Stepwise changes to a nanobody against 3,4-dihydroxy-2-butanone 4-phosphate synthase

The target is 3,4-dihydroxy-2-butanone 4-phosphate synthase from Clostridium botulinum.

Target sequence: MNESLLTQFGNSLTRVEKALENLKNGKGVLLVDDENRENEGDLIFPAETITVPQMAMLIRECSGIVCLCLTDEKVKKLGLTQMVSNNTCTYETAFTISIEAKEGVTTGVSAADRVTTILTAVKDDCKPEDLCHPGHVFPLRARAGGVLTRPGHTEGTVDLMRLAGYNPAGILCELTNPDGTMARLPQIINFAKKHNLTILSIEDIIKYKEIVT

Starting nanobody sequence: AVQLQASGGGFVQPGGSLRLSCAASGFTESIKGMGWFRQAPGKEREFVSAIRWENGLTYYADSVKGRFTISRDNSKNTVYLQMNSLRAEDTATYYCAATRSGSFNGIRESTADYWGQGTQVTVSS

Predicted complex (target, then binder):
């Protein structure tokens, strides 16, 4: 069922190749998971190319909880402890303490301020003291091994950024409908067409990694 | 076509400083990033630093973090490499490079589209 709806964007390999091409040009992609998991589509962008218009789109069209997916190594380097010691959520998404840039922002909420926070965090020479806590950007820790270890949007985002030739850091936010409900595959597809975005699934990334690694 | 002109190399004692410049000319609107590589005698060329043109995001090799600072002047299409606390192992020919690629994480030599002539940096007492 889901694969038949996705074939309008090409076969599995084509969807990954189109996604990587768009990411290399600094464009966003829509990443969907299995309907038996979260059954959600995340709008994702490379962290190092994020623009204010792209952040504004995330804020308008998605949940408003803008996440920065990072490797475990980067999380450790930035001193980002887990938000809670005992994660009791269904999918155990690994939220760290939230972040704000120490300098260059006002309240940290605007699209421009969130872009500043993200660009600060992903600099090669960012130090823990360059960030404040709490903030309005929400880092997520990706598991080592990526989607082959945990088939989630966090790992899929990091895997895609690495495959596209970026530092393995990406921005995600869950697509919503105008009434605040979560967009499902039919609405995600309509959004992709409206905004000329490509779409792929977590399963597509898994298959791709098994071929190319 | 893009031409890159590097300058500012020279002889300096350990602990000293130098500032390299790289000016871009020609059809520069295609450039997504600029940076520096270096090659010591008998070694492979290695990445030093880069800066993303549009948003100023900077990248550094571990060996130079905290000592080197890359910056740019968009009005002059120029990037600078401020090299402080120089050491003997920083001795190399330094090459400016530019890329049209948006995905230039840790710029590989193979992804650089344009290269300048090298400028020699020698750190010796």
């Amino acid at each position: 069922m889901n694969e038949s709806l996705l074939t309008q964007f090409g076969n599995s390999l084509t969807r990954v190749e189109k996604a990587l091409e768009n990411l290399k040009n600094g464009k966003g992609v829509l990443l969907v998971d299995d309907e038996n998991r979260e059954n959600e589509g995340d709008l994702i962008f490379p962290a190092e190319t994020i623009t204010v218009p792209q952040m504004a789109m995330l804020i308008r069209e998605c949940s408003g909880i803008v996440c920065l997916c990072l490797t475990d190594e980067k999380v450790k380097k930035l001193g980002l402890t887990q938000m809670v010691s005992n994660n009791t959520c269904t999918y155990e998404t690994a939220f760290t303490i939230s972040i704000e840039a120490k300098e260059g922002v006002t309240t940290g909420v605007s699209a421009a301020d969130r872009v500043t926070t993200i660009l600060t965090a992903v600099k090669d020479d960012c130090k823990p003291e360059d960030l404040c806590h709490p903030g309005h950007v929400f880092p997520l820790r990706a598991r080592a091994g990526g989607v082959l270890t945990r088939p989630g949007h966090t790992e899929g985002t990091v895997d895609l950024m690495r495959l596209a030739g970026y530092n393995p850091a990406g921005i995600l936010c869950e697509l919503t409908n105008p009434d605040g409900t979560m967009a499902r595959l039919p609405q995600i597809i309509n959004f992709a067409k409206k905004h000329n975005l490509t779409i792929l699934s977590i399963e597509d990334i898994i298959k791709y990694k098994e071929i190319v690694t | 076509a893009v031409q890159l002109q590097a300058s500012g190399g020279g002889f300096v004692q350990p602990g000293g400083s130098l500032r390299l410049s790289c000016a871009a000319s020609g059809f520069t609107e295609s450039i997504k990033g600029m940076g520096w590589f270096r090659q010591a005698p008998g070694k492979e060329r290695e990445f030093v630093s880069a800066i993303r043109w549009e948003n100023g995001l900077t990248y550094y090799a571990d060996s130079v973090k905290g000592r080197f600072t890359i910056s740019r002047d968009n009005s002059k299409n120029t990037v600078y490499l401020q090299m402080n606390s120089l050491r003997a192992e920083d001795t190399a020919t330094y090459y400016c490079a530019a890329t049209r690629s948006g995905s230039f994480n840790g710029i590989r030599e193979s992804t650089a589209d344009y290269w300048g002539q090298g400028t020699q940096v020698t750190v010796s007492s």

All structures and outcomes here are computed: a prediction model's rating of the interface, not an experiment, settles each comparison.

The first design makes the changes p.Phe104Tyr/p.Asn105Gly/p.Ile107Leu in the binder's CDR3 loop. Phe104 grazes target Gly165, Asn105 shares a backbone hydrogen bond with that glycine and rests against target Tyr166 and Asn167, and Ile107 has no steady contact. Predicted binding is far weaker, so the starting sequence stays. The model finds no reliable pose, and no single change can be blamed.

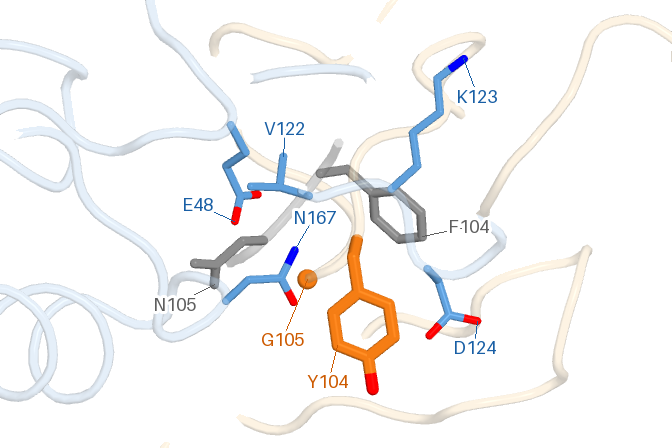
Changes p.Phe104Tyr/p.Asn105Gly near target Glu48, Asp124 and Asn167, with the old binder overlaid on the new pose, old side chains gray, new ones orange and target residues blue. Throughout, dashed lines are the polar contacts of just the one model drawn; the text follows the consensus of the predictions, so the two can differ.

Next comes p.Gly102Lys/p.Phe104Leu/p.Gly106Thr, also in CDR3. Gly102 brushes target Lys24, Thr49 and Tyr166, Phe104 grazes target Gly165, and Gly106 has no regular partner. The design ranks slightly better and is kept. Lys102 now lies against target Asn25 and binder Arg52 against target Glu48, while binder Ser103 loses contact with target Lys24 and Ala164. Lysine's reach may account for the gain, though it is not tested alone.

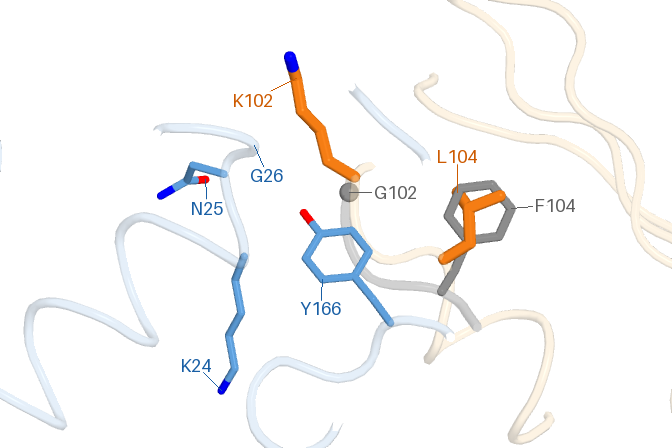
Changes p.Gly102Lys/p.Phe104Leu beside target Lys24, Asn25 and Tyr166.

The change p.Ser103Ala removes the hydroxyl from a CDR3 residue resting on target Tyr166. It is expected to help slightly and carries forward. Ala103 touches target Gly165 as well as Tyr166, and hydrogen bonds appear from binder Asn105 to target Gly165 and from binder Arg108 to target Asn167. A small nonpolar side chain probably sits well against the aromatic ring.

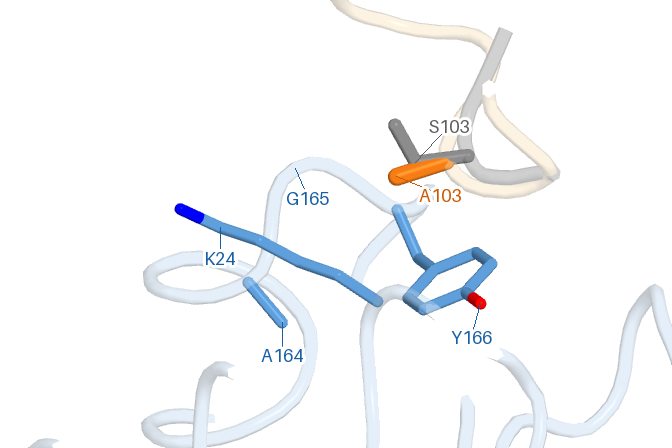
Change p.Ser103Ala beside target Gly165 and Tyr166.

With p.Asn105Gly, CDR3 gives up an asparagine that contacts and hydrogen-bonds to target Gly165 and Tyr166. Predicted binding is slightly stronger, making this the best design so far. Gly105 retains only the backbone bond to target Gly165, so flexibility or a close approach may matter more here than side-chain contacts.

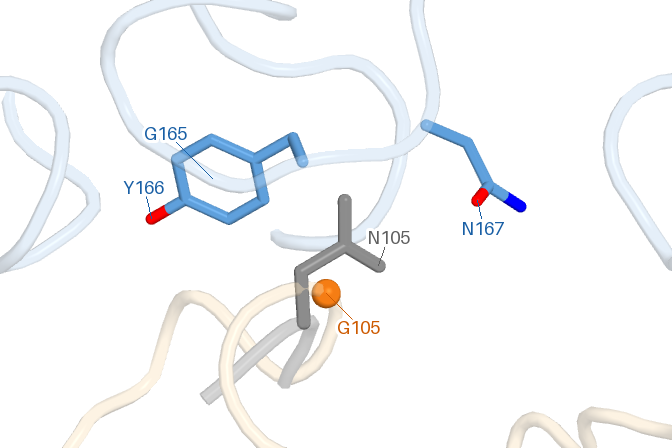
Change p.Asn105Gly with target Gly165, Tyr166 and Asn167.

In p.Ala103Tyr, a ring replaces the CDR3 methyl group nestled against target Lys24, Gly165 and Tyr166. The design ranks far worse and is dropped. No dependable pose emerges, which suggests that this spot lacks room for tyrosine.

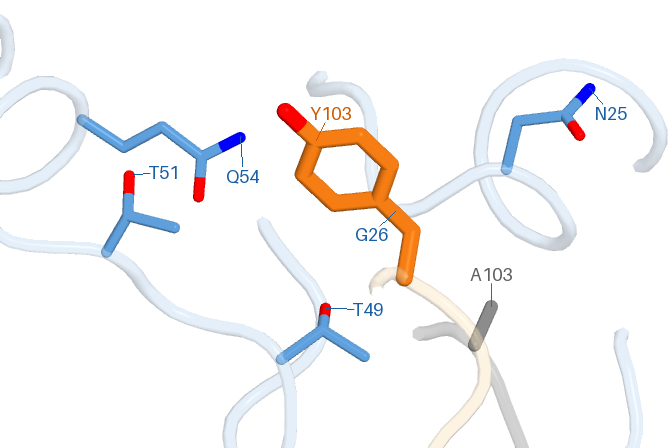
Overlay for p.Ala103Tyr with target Asn25, Gly26 and Thr49.

The combination p.Asn55Thr/p.Ala103Ser/p.Thr106Gly spans two loops. In CDR2, Asn55 hydrogen-bonds to the backbone of target Glu48; in CDR3, Ala103 meets target Lys24, Gly165 and Tyr166, and Thr106 skims target Gly165. By the model, this design is far less likely to bind, and it is set aside. Its placement is uncertain. Ser103 and Gly106 were both tolerated at the start, so suspicion falls on losing Asn55, without proof.

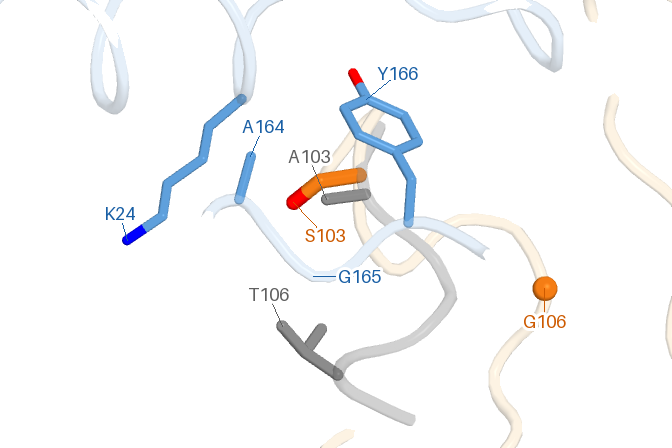
Changes p.Ala103Ser/p.Thr106Gly near target Lys24, Gly165 and Tyr166.

In CDR2, p.Leu57Arg replaces a leucine lying against target Glu48 and Lys123. The result is far inferior by the score, and leucine stays. The model cannot place the binder reliably. Although arginine might seem a match for Glu48, it may be too long or be repelled by Lys123.

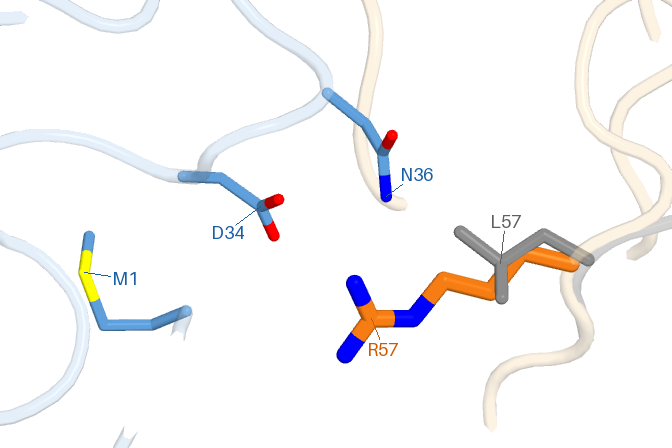
Overlay for p.Leu57Arg with target Met1, Asp34 and Asn36.

The change p.Arg52Asn alters a CDR2 arginine that lies along target Glu48, forms a salt bridge with it and hydrogen-bonds to its backbone. Predicted binding is weaker, so arginine remains. Asn52 only brushes target Glu48 and Thr49, and binder Lys102 leaves target Asn25. A short, neutral amide apparently cannot supply arginine's reach and charge.

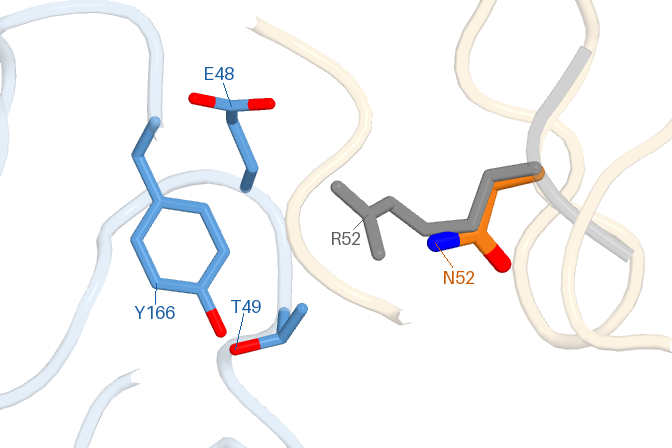
Change p.Arg52Asn beside target Glu48, Thr49 and Tyr166.

At the same position, p.Arg52Asp puts an acid in place of the salt-bridge partner of target Glu48. This is expected to hurt greatly and is rejected. No convincing complex forms, plausibly because attraction to the glutamate turns into repulsion.

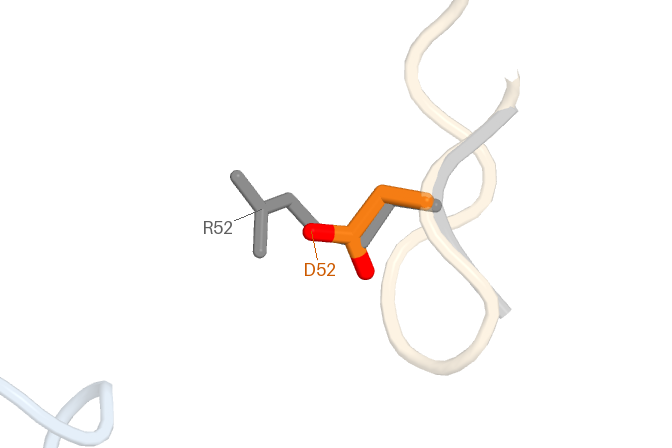
Overlay for p.Arg52Asp, with no target residue near enough to draw.

Another design combines p.Arg52Gln/p.Leu57Trp/p.Lys102Val. Beforehand, Arg52 pairs with target Glu48, Leu57 touches target Glu48 and Lys123, and Lys102 meets target Asn25 and Thr49. It ranks far worse and is discarded. There is no trustworthy pose to inspect; losing the salt bridge is a likely contributor, but the other changes could also matter.

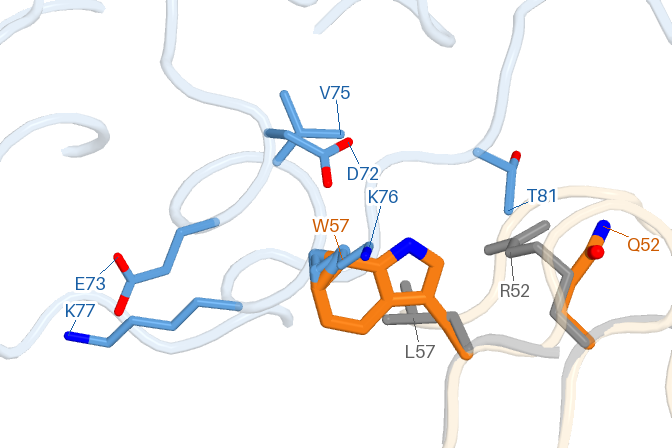
Overlay for p.Arg52Gln/p.Leu57Trp with target Asp72, Glu73, Lys76 and Lys77.

The set p.Arg52Lys/p.Glu54Thr/p.Ala103Phe changes the arginine at target Glu48, a CDR2 glutamate without steady contacts, and the alanine beside target Lys24, Gly165 and Tyr166. Predicted binding is far weaker, and none is kept. The pose is unresolved. Phenylalanine may crowd position 103 as tyrosine seems to, so whether lysine can stand in for arginine remains open.

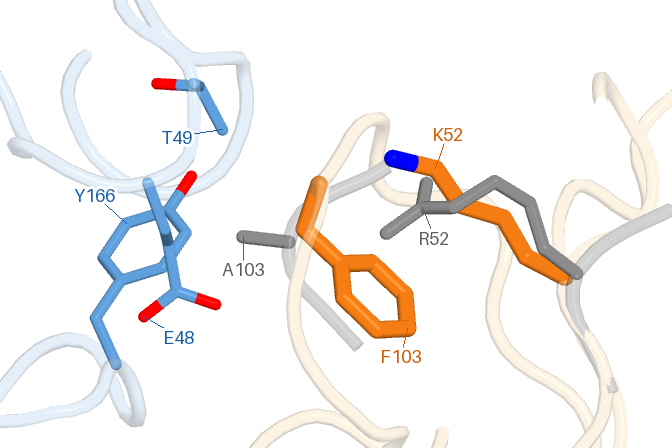
Overlay for p.Arg52Lys/p.Ala103Phe with target Glu48, Thr49 and Tyr166.

On its own, p.Asn55Arg exchanges the CDR2 amide bonded to the backbone of target Glu48. The model finds this design far less likely to bind, so asparagine stays. It offers no settled pose. A long, charged side chain probably cannot reproduce that short-range hydrogen bond.

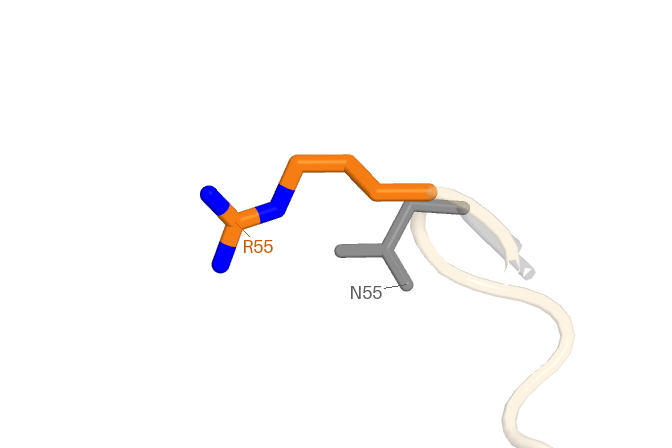
Overlay for p.Asn55Arg, with no target residue in drawing range.

The change p.Tyr59Glu removes a CDR2 ring that hydrogen-bonds to target Glu48 and leans on both it and target Asp124. By the score the design is far inferior, and it is dropped. The binder has no reliable position, perhaps because the ring's contacts are gone and a negative charge would face two acids.

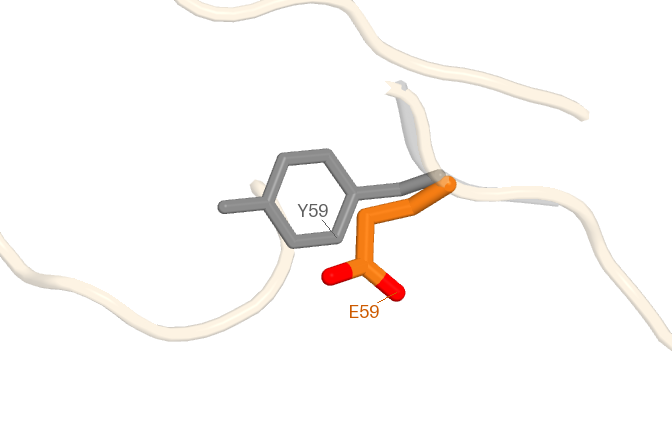
Overlay for p.Tyr59Glu, with no target residue close enough to show.

The changes p.Glu29Ser/p.Arg100Lys/p.Glu109Pro affect one CDR1 and two CDR3 residues, none in steady contact with the target. The design ranks better and becomes the best design so far. The new residues make no steady contacts either, but binder Lys102 gains a hydrogen bond to the backbone of target Asn25. Contacts explain little here; proline might stiffen the loop, or shedding two acids might help.

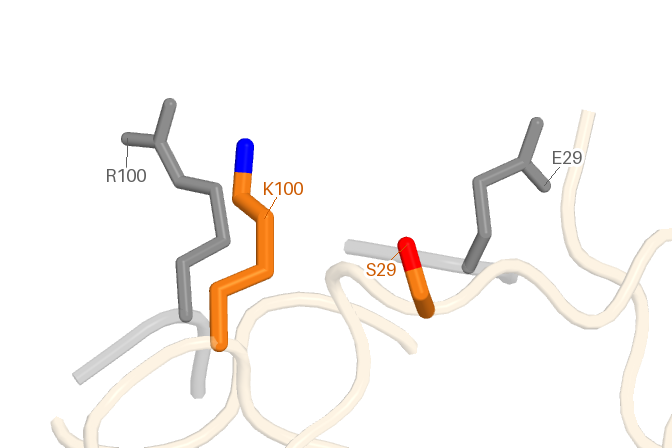
Changes p.Glu29Ser/p.Arg100Lys, with no target residue near enough to draw.

Within CDR3, p.Lys102Ala/p.Ile107Leu/p.Ala112Phe replaces the lysine touching target Asn25 and Thr49, plus two residues without regular partners. Predicted binding is weaker, and the changes are left behind. Ala102 instead forms a backbone bond with target Lys24 and touches target Tyr166, while binder framework residues Tyr60 and Lys65 lose target Asp124. The binder may have shifted, though the responsible change is unclear.

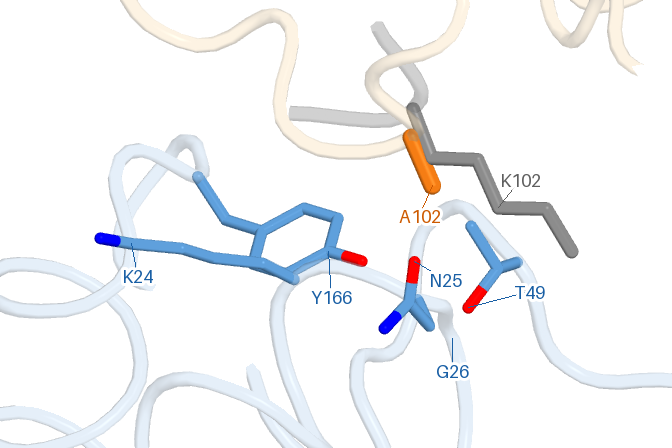
Change p.Lys102Ala among target Lys24, Asn25, Thr49 and Tyr166.

In p.Lys32Asn/p.Lys102Leu/p.Leu104Phe, the same lysine changes alongside Lys32, a CDR1 residue with no steady contact, and Leu104, which skims target Glu48 and Gly165 to Asn167. The design ranks about the same and is not adopted. Leu102 still lies against target Asn25 and Thr49 without the hydrogen bond, and Phe104 just grazes target Gly165. This hints that reach matters more than charge at position 102.

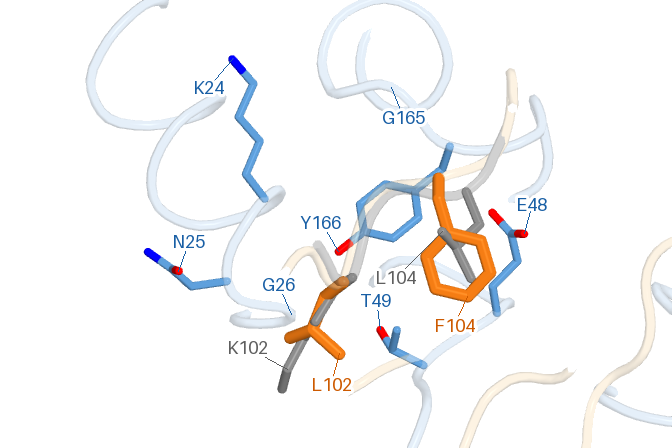
Changes p.Lys102Leu/p.Leu104Phe near target Asn25, Thr49 and Gly165.

The change p.Gly105Gln adds a side chain where the CDR3 backbone bonds to target Gly165. It is expected to hurt badly, so glycine stays. Gln105 touches target Lys24 and Gly165 but loses the backbone bond. Binder Ala103 gains a bond to target Lys24, while Lys102 loses its bond to target Asn25 and contact with Thr49. Glutamine's length seems to push the loop into a poorer arrangement.

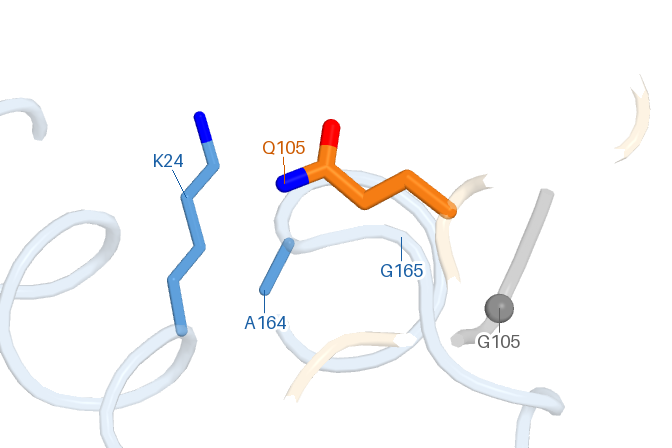
Change p.Gly105Gln beside target Lys24, Ala164 and Gly165.

With p.Glu54Gln, a CDR2 acid lacking steady contacts becomes neutral. Predicted binding is essentially unchanged, and glutamate is retained. Gln54 nonetheless touches target Thr49 and hydrogen-bonds to its backbone. A new bond may merely repay the cost of displacing water.

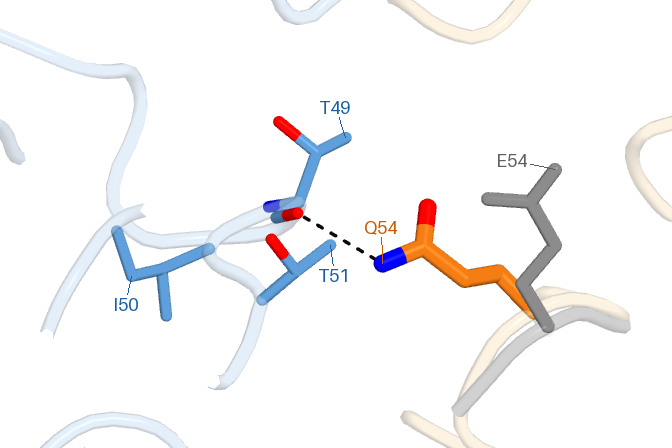
Change p.Glu54Gln with target Thr49, Ile50 and Thr51.

The design p.Arg52Tyr/p.Ala103Tyr/p.Gly105Asn replaces the arginine paired with target Glu48, the alanine on target Gly165 and Tyr166, and the glycine bonded to target Gly165. It ranks far worse and is not kept. No credible pose results. A lost salt bridge and crowding at position 103 would fit the single changes, but their shares cannot be separated.

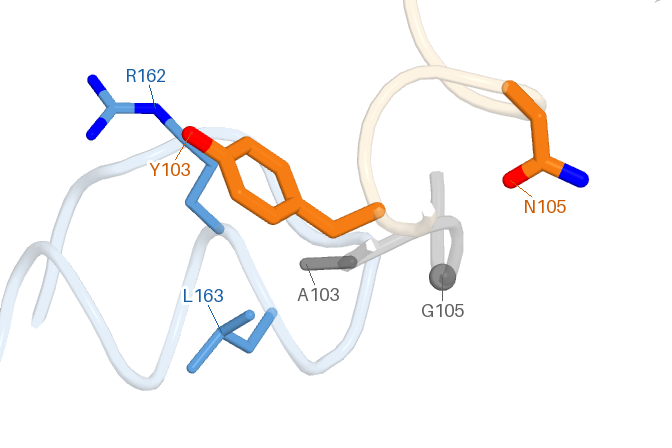
Overlay for p.Ala103Tyr/p.Gly105Asn with target Arg162 and Leu163.

The best design overall carries p.Glu29Ser/p.Arg100Lys/p.Gly102Lys/p.Ser103Ala/p.Phe104Leu/p.Asn105Gly/p.Gly106Thr/p.Glu109Pro. It ranks far better than the start, and its interface is predicted with confidence.

Final sequence: AVQLQASGGGFVQPGGSLRLSCAASGFTSSIKGMGWFRQAPGKEREFVSAIRWENGLTYYADSVKGRFTISRDNSKNTVYLQMNSLRAEDTATYYCAATKSKALGTIRPSTADYWGQGTQVTVSS

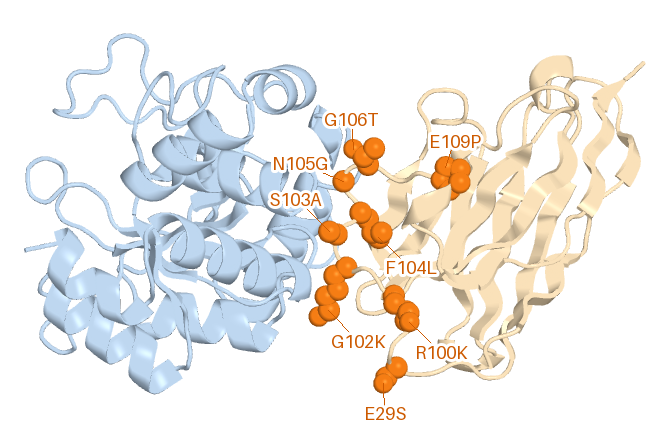
The whole final complex, with the target pale blue, the binder pale orange and side chains that differ from the start as orange spheres.

The predictions favor a binder whose CDR2 surrounds target Glu48: Arg52 for the salt bridge, Asn55 for a hydrogen bond to the backbone, Tyr59 for a ring that also hydrogen-bonds, and nonpolar Leu57, which extends to target Val122 and Lys123. Framework Tyr60 and Lys65 add contacts with target Asp124.

In CDR3 they favor a side chain at 102 long enough to reach target Asn25 and Thr49, a small alanine at 103 against target Tyr166, and glycine at 105 for the backbone bond to target Gly165. Binder Ser29, Lys100 and Pro109 are favored as a group, without steady contacts of their own. The model argues against giving up Arg52, placing acids at 52 or 59 or arginine at 55 or 57, and using large side chains at 103 or 105.